Side-chain swaps in a nanobody against toxin CcdB

The target is toxin CcdB from Myxococcota: MAQFDVYKNVRGGKFSLLLDVQTDLLARLATRVVVPMATVKQYGATPISRLNPIFKIQGARYVLVFQELAAIEANGLGEQVGTLAAHRAELVAALDLLLTGI

The starting nanobody, numbered sequentially along its chain, is: QVQLVESGGGSVQAGGSLRLSCAASGVTSSIIAMGWFRQAPGKQREFVAAISRLLDRTYYADSVKGRFTITRDNAKNTMYLQMDSLKPEDTAVYYCNALAVFRGSPAEKYWGQGTQVTVSS

Computed backbone of the complex, before any changes:
């Protein structure tokens, strides 16, 4: 598992994908820190600038809902479907906003 | 649950130094970031500095950059703010803050009760 890898959500529902934001320094935990992802259509709400970036995964557009950052058990992560590591700057900016307010 | 206790505040003359500490207790393994905010009388609370375990990064407000240094002692679950070259405008109550993630719940922010820093000219 690497930071910013994207997985299927085993539990399904509106948040069908999960972004793993956990660093290797925390790899010994039984849980993973994740940002839930929903398709633009299923999310339905207006994305919050900088906090809810949108990326295309396997042909669909997903909203990253950083305000719903949470810990889940590792068995809640399904098949890896991609990575957003190439977009690190935008992902870090969203986390920076969550952490600092600026 | 997480509890935060600040210490190390006090009075110094301009140009002096202080070191603030923020001791975390409770479910400290859930903490992914810690930081400092400050509030002067009649002013809004403002961001000062933060350290992220999640991103392995430190952050500073422009007003303190180069003068303040944030560090973390993981063994003691304690964050420190070294404040050098203090100015009267640094006078404020300084609050420790933590962002924690718990199983099955969105992340939560925790705050200490604050420690007074007074810088006299």
């Amino acid at each position: 598992m690497a930071q910013f890898d994207v997985y299927k959500n085993v539990r399904g529902g509106k948040f069908s994908l999960l972004l793993d934001v956990q660093t290797d320094l925390l790899a010994r935990l039984a849980t993973r820190v994740v940002v839930p992802m929903a398709t633009v259509k299923q999310y339905g709400a207006t994305p919050i600038s900088r906090l809810n970036p949108i990326f295309k995964i396997q042909g669909a557009r997903y909203v990253l809902v950083f305000q719903e950052l949470a810990a889940i058990e590792a068995n809640g992560l399904g098949e890896q479907v991609g990575t957003l590591a190439a977009h690190r700057a935008e992902l870090v900016a969203a986390l920076d906003l969550l952490l600092t307010g600026i | 649950q997480v509890q935060l206790v600040e210490s190390g505040g006090g009075s110094v003359q301009a140009g002096g130094s202080l070191r603030l500490s923020c001791a975390a207790s409770g479910v400290t393994s859930s903490i992914i970031a810690m930081g400092w905010f400050r509030q002067a009388p009649g002013k809004q609370r403002e961001f000062v500095a933060a350290i992220s375990r999640l991103l392995d990064r430190t952050y500073y407000a422009d007003s303190v950059k180069g003068r303040f240094t944030i560090t973390r002692d993981n063994a003691k679950n304690t964050m420190y703010l070294q404040m050098d070259s203090l100015k009267p405008e640094d006078t404020a109550v300084y609050y420790c803050n933590a962002l924690a993630v718990f199983r099955g719940s969105p992340a939560e922010k925790y705050w200490g009760q604050g420690t007074q820093v007074t810088v006299s000219s």

All structures and binding effects here are computed predictions, not measurements.

The first candidate gives the binder phenylalanine in place of Leu55, serine in place of Arg103 and leucine in place of Ala107. Leu55, in CDR2, rests on target Val92 and Leu95; in CDR3, Arg103 forms a salt bridge with target Glu73 and Ala107 a backbone hydrogen bond with target Leu69. The predicted effect is negative. No reliable pose emerges, so the cause is unclear, and the starting sequence remains the working design.

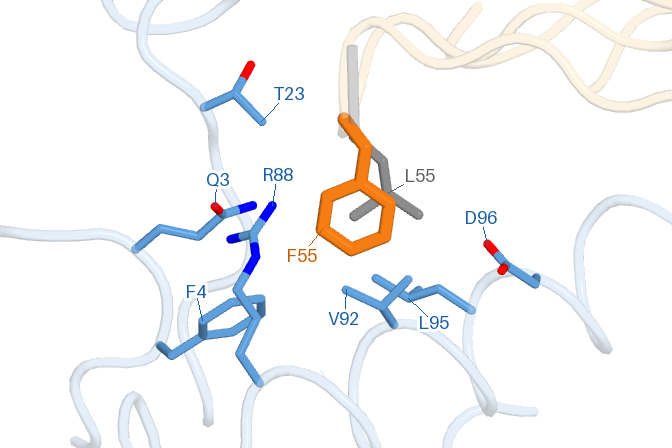
Phenylalanine in place of Leu55 near target Val92 and Leu95, with the old side chain gray, the new one orange and target residues blue. In every panel, a dashed line is a polar contact in that particular model; some don't hold up in repeat predictions, and the text doesn't count them.

Next the binder takes proline in place of Leu55, leucine in place of Gly104 and phenylalanine in place of Pro106. Gly104 bonds backbone to backbone with target Ala71, while Pro106 grazes target residues 67 to 70. The set is predicted to be harmful. The pose is uncertain, but moving prolines and removing a glycine could distort both loops.

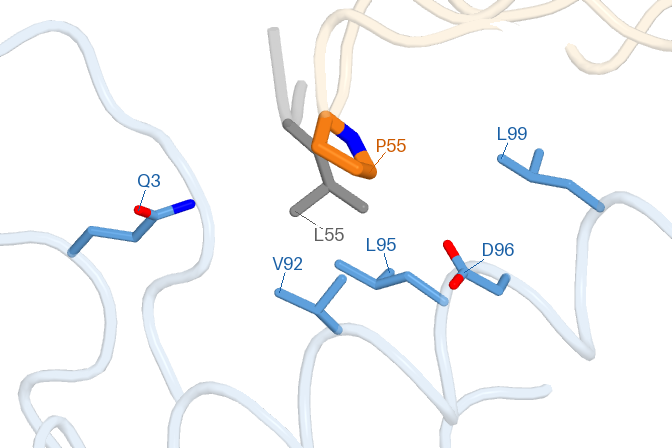
Proline in place of Leu55, near target Val92 and Leu95.

Tryptophan in place of Leu54 comes with lysine in place of Tyr59, both in CDR2. Leu54 nestles against target Val21, Val33 and Leu95, and Tyr59 hydrogen-bonds to target Asp96 while lying against the target's Leu99 and Thr100. The predicted effect is strongly negative. There is no dependable pose, though tryptophan may be too large for the leucine's niche.

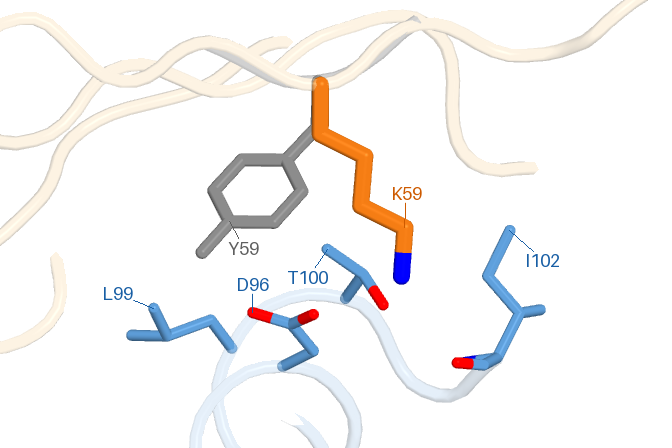
Lysine in place of Tyr59, laid onto the earlier pose near target Asp96.

Lysine in place of Tyr59 returns, with methionine in place of Phe102, which brushes target Ala71, and valine in place of Arg103, the partner of target Glu73. This combination is predicted to be helpful and becomes the working design. Lys59 forms a salt bridge with target Asp96, Val103 meets target Thr31, and Met102 stays peripheral. The new charge pair may offset the lost one and binder Val101's reduced packing. Tryptophan now looks the likelier culprit in the previous candidate.

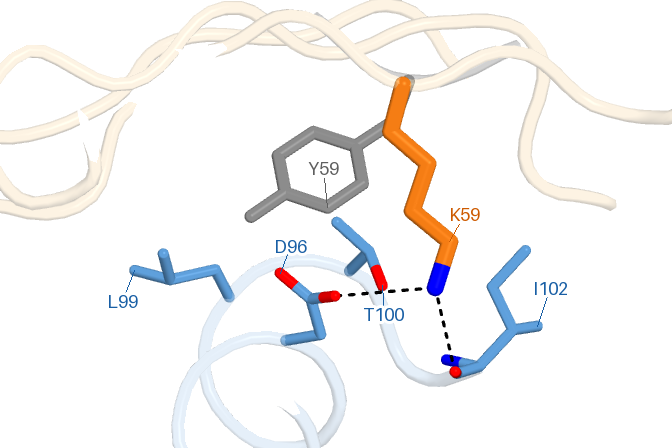
Lysine in place of Tyr59, with target Asp96, Leu99, Thr100 and Ile102.

Now the binder receives phenylalanine in place of Ser29, histidine in place of Leu99 and serine in place of Glu108. Only its Leu99, in CDR3, has a steady contact, with the target's own Leu99. The swaps are predicted to be very harmful. Without a trustworthy pose, blame cannot be assigned.

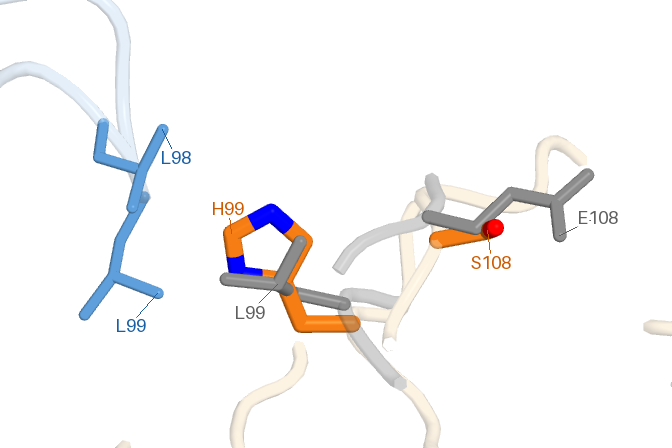
Histidine in place of Leu99 and serine in place of Glu108, laid onto the earlier pose near target Leu98 and Leu99.

Another candidate puts isoleucine in place of the binder's Leu99 and proline in place of Ser105, which skims target residues 69 to 71. The predicted effect is sharply negative. Ile99 still meets target Leu99, but the pose shifts and binder Ala107 loses its packing against target Leu69. Either the branched isoleucine or the rigid proline could be reshaping CDR3.

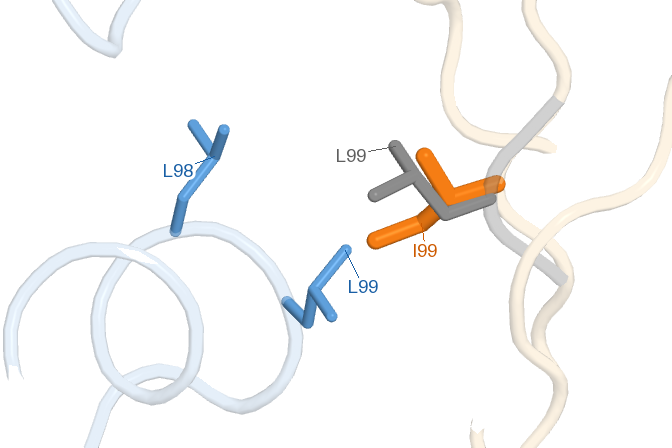
Isoleucine in place of Leu99, beside target Leu98 and Leu99.

Phenylalanine in place of Ser29 and histidine in place of the binder's Leu99 reappear, with threonine in place of Ser52, which lightly touches target Leu99. These are predicted to be very harmful. The pose is unresolved, and suspicion falls on the repeated swaps without separating them.

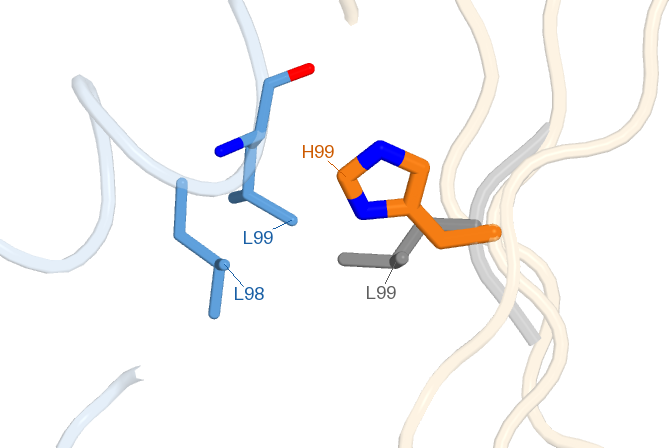
Histidine in place of Leu99, laid onto the earlier pose near target Leu98 and Leu99.

Within CDR2 come alanine in place of Leu54, glutamate in place of Arg57 and valine in place of Lys59. Leu54 fills its hydrophobic niche, and both basic residues pair with target Asp96. The predicted effect is strongly negative. No credible pose results; plausibly, alanine underfills the niche while the aspartate faces a like charge instead of its partners.

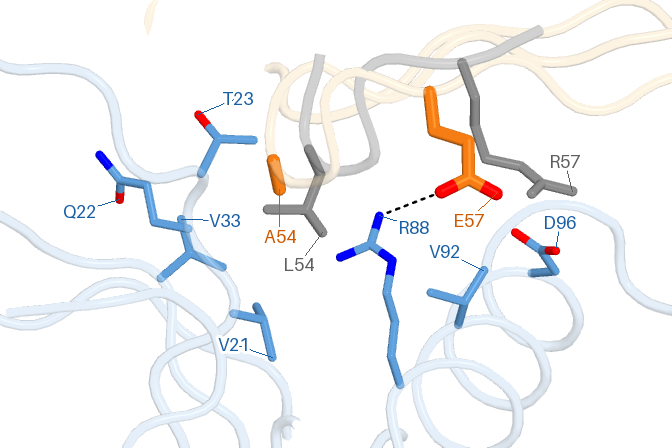
Alanine in place of Leu54 and glutamate in place of Arg57, near target Val21, Val33 and Asp96.

The binder next gets leucine in place of Arg53, histidine in place of Leu99 and leucine in place of Ala107. The old residues respectively graze target Thr23, lie against target Leu99 and bond to target Leu69. Here the predicted effect is positive, and all three enter the working design. Leu53 remains marginal, His99 adds a hydrogen bond to the backbone of target Leu99 while still packing there, and Leu107 settles on target Leu98. Binder residues 104, 107 and 109 lose hydrogen bonds to the target backbone, but Val101 and Val103 gain packing. Better nonpolar fit and the histidine's bond may outweigh those losses.

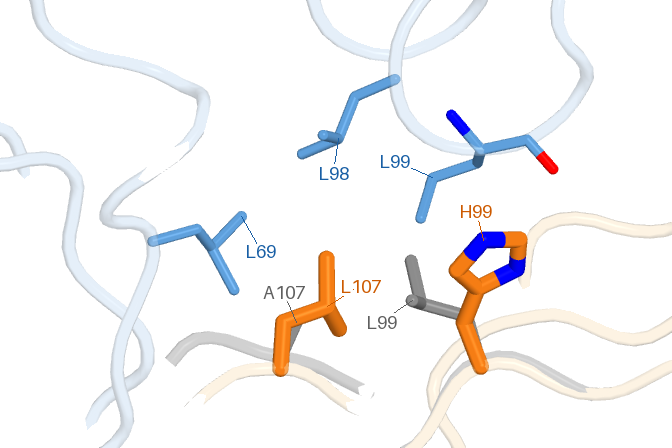
Leucine in place of Ala107 and histidine in place of Leu99, with target Leu69, Leu98 and Leu99.

Phenylalanine in place of Ser29 is then paired with serine in place of Glu108. Ser29, in CDR1, just reaches target Arg28, and Glu108 has no lasting contact. The pair is predicted to be harmful. Neither new residue holds the target, and binder Val101 leaves target Leu69. Phe29 is common to this and both unfavorable candidates that introduced His99, making it a suspect, though contacts do not show why.

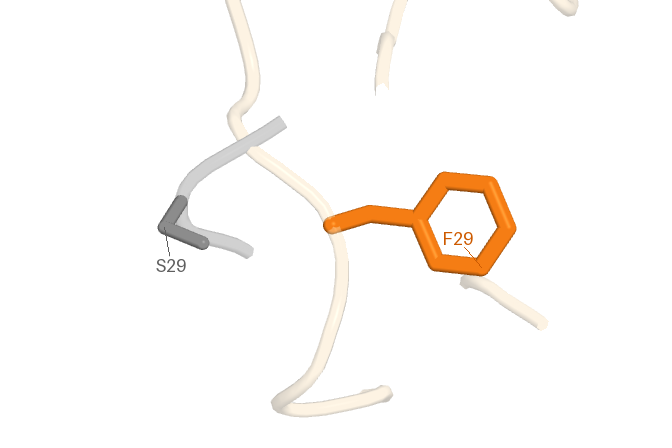
Phenylalanine in place of Ser29, with the old binder laid onto the new pose and no target residue close enough to draw.

Threonine in place of Ser52, at the fringe of target Leu99, now accompanies serine in place of the non-contacting Glu108. The swaps are predicted to be helpful, and the working design keeps both. Thr52 brushes target Asp96 and Leu99, Ser108 stays clear, and binder Leu107 extends its packing to target Leu99. The benefit may be indirect, through a subtle settling of the loops.

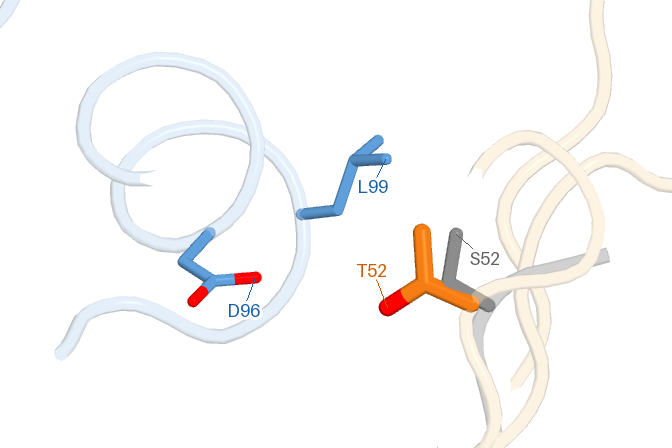
Threonine in place of Ser52, near target Asp96 and Leu99.

The following candidate has threonine in place of Leu54, asparagine in place of Leu55 and phenylalanine in place of His99. The leucines cover target Val21, Val33, Val92 and Leu95, and the histidine bonds to the target backbone. The predicted effect is heavily negative. Thr54 retains only a backbone bond to target Gln3, Asn55 loses target Leu95, and Phe99 packs without hydrogen bonding. Small polar residues probably cover this greasy patch poorly.

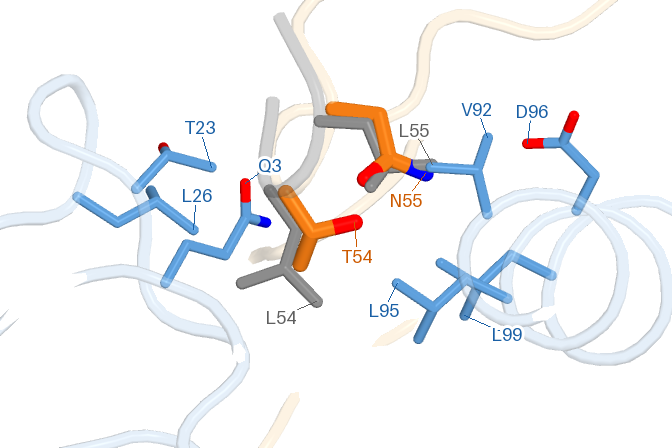
Threonine in place of Leu54 and asparagine in place of Leu55, near target Gln3, Val92 and Leu95.

Serine in place of Arg57 joins tyrosine in place of Lys59 and leucine in place of His99. Both basic residues pair with target Asp96, Lys59 now also holds target Ile102, and His99 bonds to target Leu99. This is predicted to be very harmful. Ser57 loses contact, Tyr59 offers the aspartate a neutral hydrogen bond, and the binder's Leu99 only packs. Losing the salt bridges likely contributes.

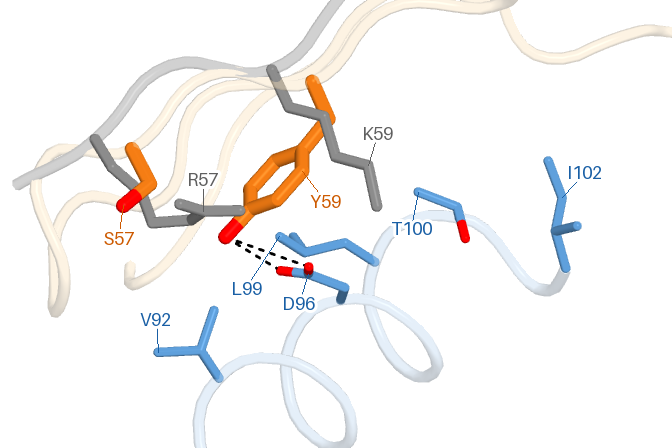
Tyrosine in place of Lys59 and serine in place of Arg57, around target Asp96.

Then come alanine in place of Thr52, glutamate in place of Leu54 and lysine in place of Arg57. Thr52 is peripheral, Leu54 sits in its niche, and Arg57 engages target Val92 and Asp96. A large negative effect is predicted. Lys57 preserves the arginine's contacts and Ala52 stays marginal, but Glu54 turns to target Gln22 and Thr23. The vacated hydrophobic niche is the likeliest cost.

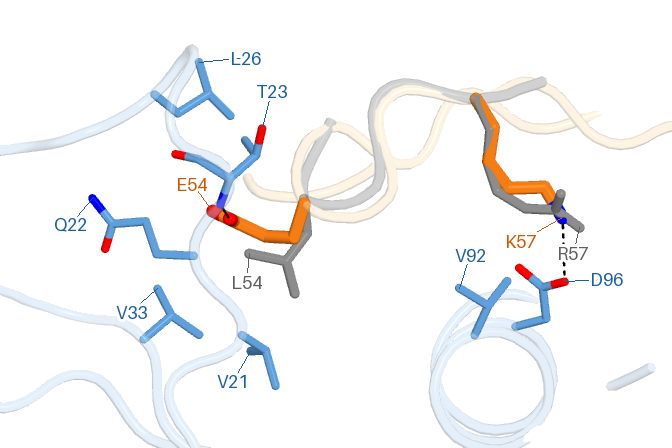
Glutamate in place of Leu54 and lysine in place of Arg57, near target Gln22, Thr23, Val33 and Asp96.

Arginine in place of Ala33, a CDR1 residue resting on target Leu99, is combined with phenylalanine in place of Leu55, which covers target Val92 and Leu95. The pair is predicted to be very harmful. Arg33 hydrogen-bonds to target Leu99 and Thr100 and Phe55 keeps the leucine's partners, yet binder Leu54 loses target Val21. Extra bulk may disturb the fit despite the added bonds.

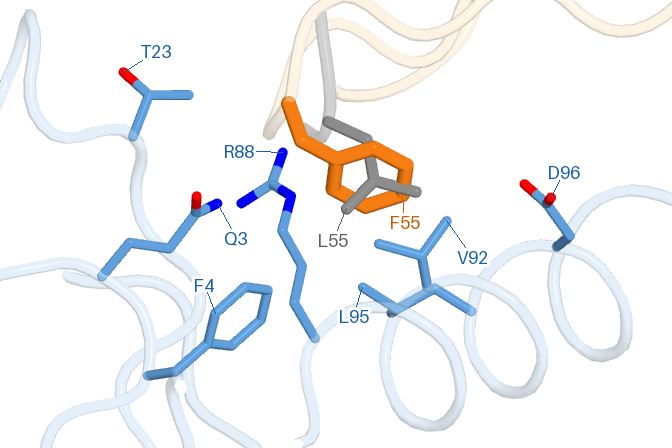
Phenylalanine in place of Leu55, near target Val92 and Leu95.

Isoleucine in place of Leu54 arrives with phenylalanine in place of Leu55 and leucine in place of Lys59, changing the residues on the hydrophobic patch and a partner of target Asp96 and Ile102. The predicted effect is negative. Phe55 reaches further, to target Gln3 and Phe4, but Ile54 loses the niche packing and Leu59 cannot form a salt bridge. Shape, as well as hydrophobicity, appears to matter at position 54.

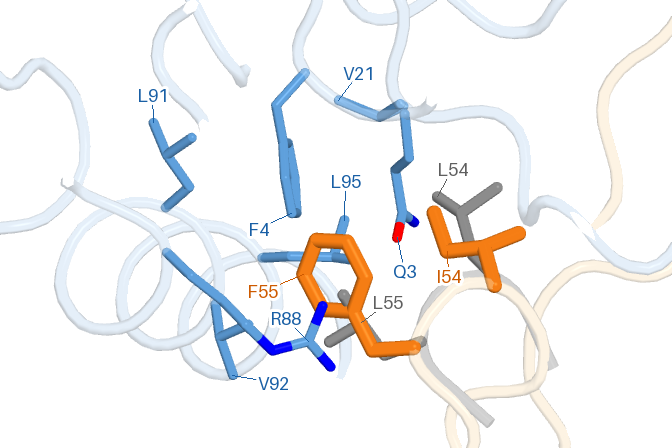
Phenylalanine in place of Leu55 and isoleucine in place of Leu54, near target Gln3, Phe4, Val21 and Leu95.

The best design overall carries Thr52, Leu53, Lys59, His99, Met102, Val103, Leu107 and Ser108. Its modelled interface is confident, and its predicted binding is far better than at the start: QVQLVESGGGSVQAGGSLRLSCAASGVTSSIIAMGWFRQAPGKQREFVAAITLLLDRTKYADSVKGRFTITRDNAKNTMYLQMDSLKPEDTAVYYCNAHAVMVGSPLSKYWGQGTQVTVSS

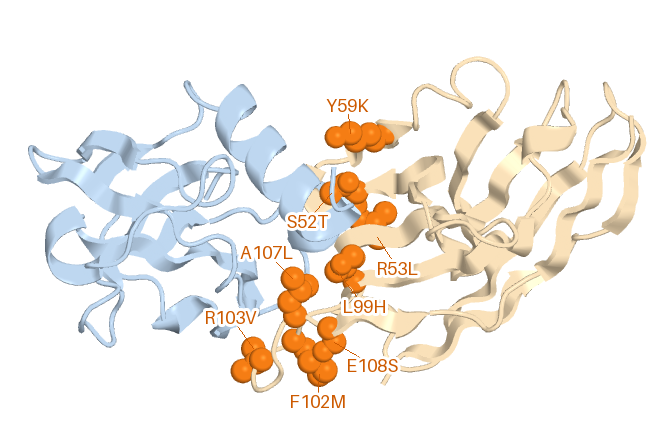
The whole final complex, with the target pale blue, the binder pale orange and the changed side chains as orange spheres.

No swap was tested alone, so the lessons are inferences. The predictions favor leucines at binder positions 54 and 55, covering target Val21, Val33, Val92 and Leu95, and positive side chains at 57 and 59 for target Asp96. Around target Leu98 and Leu99 they favor a small Ala33, a histidine at 99 that both packs and hydrogen-bonds, and leucine at 107. Compact nonpolar Val101 and Val103 suit the target surface around Thr31, Val33 and Ala71, while framework Phe47 covers target Thr100 and Ile102. They disfavor polar or differently shaped residues at 54 and 55, removing positive charge near target Asp96, bulk at 29 or 33, and new prolines in the binding loops.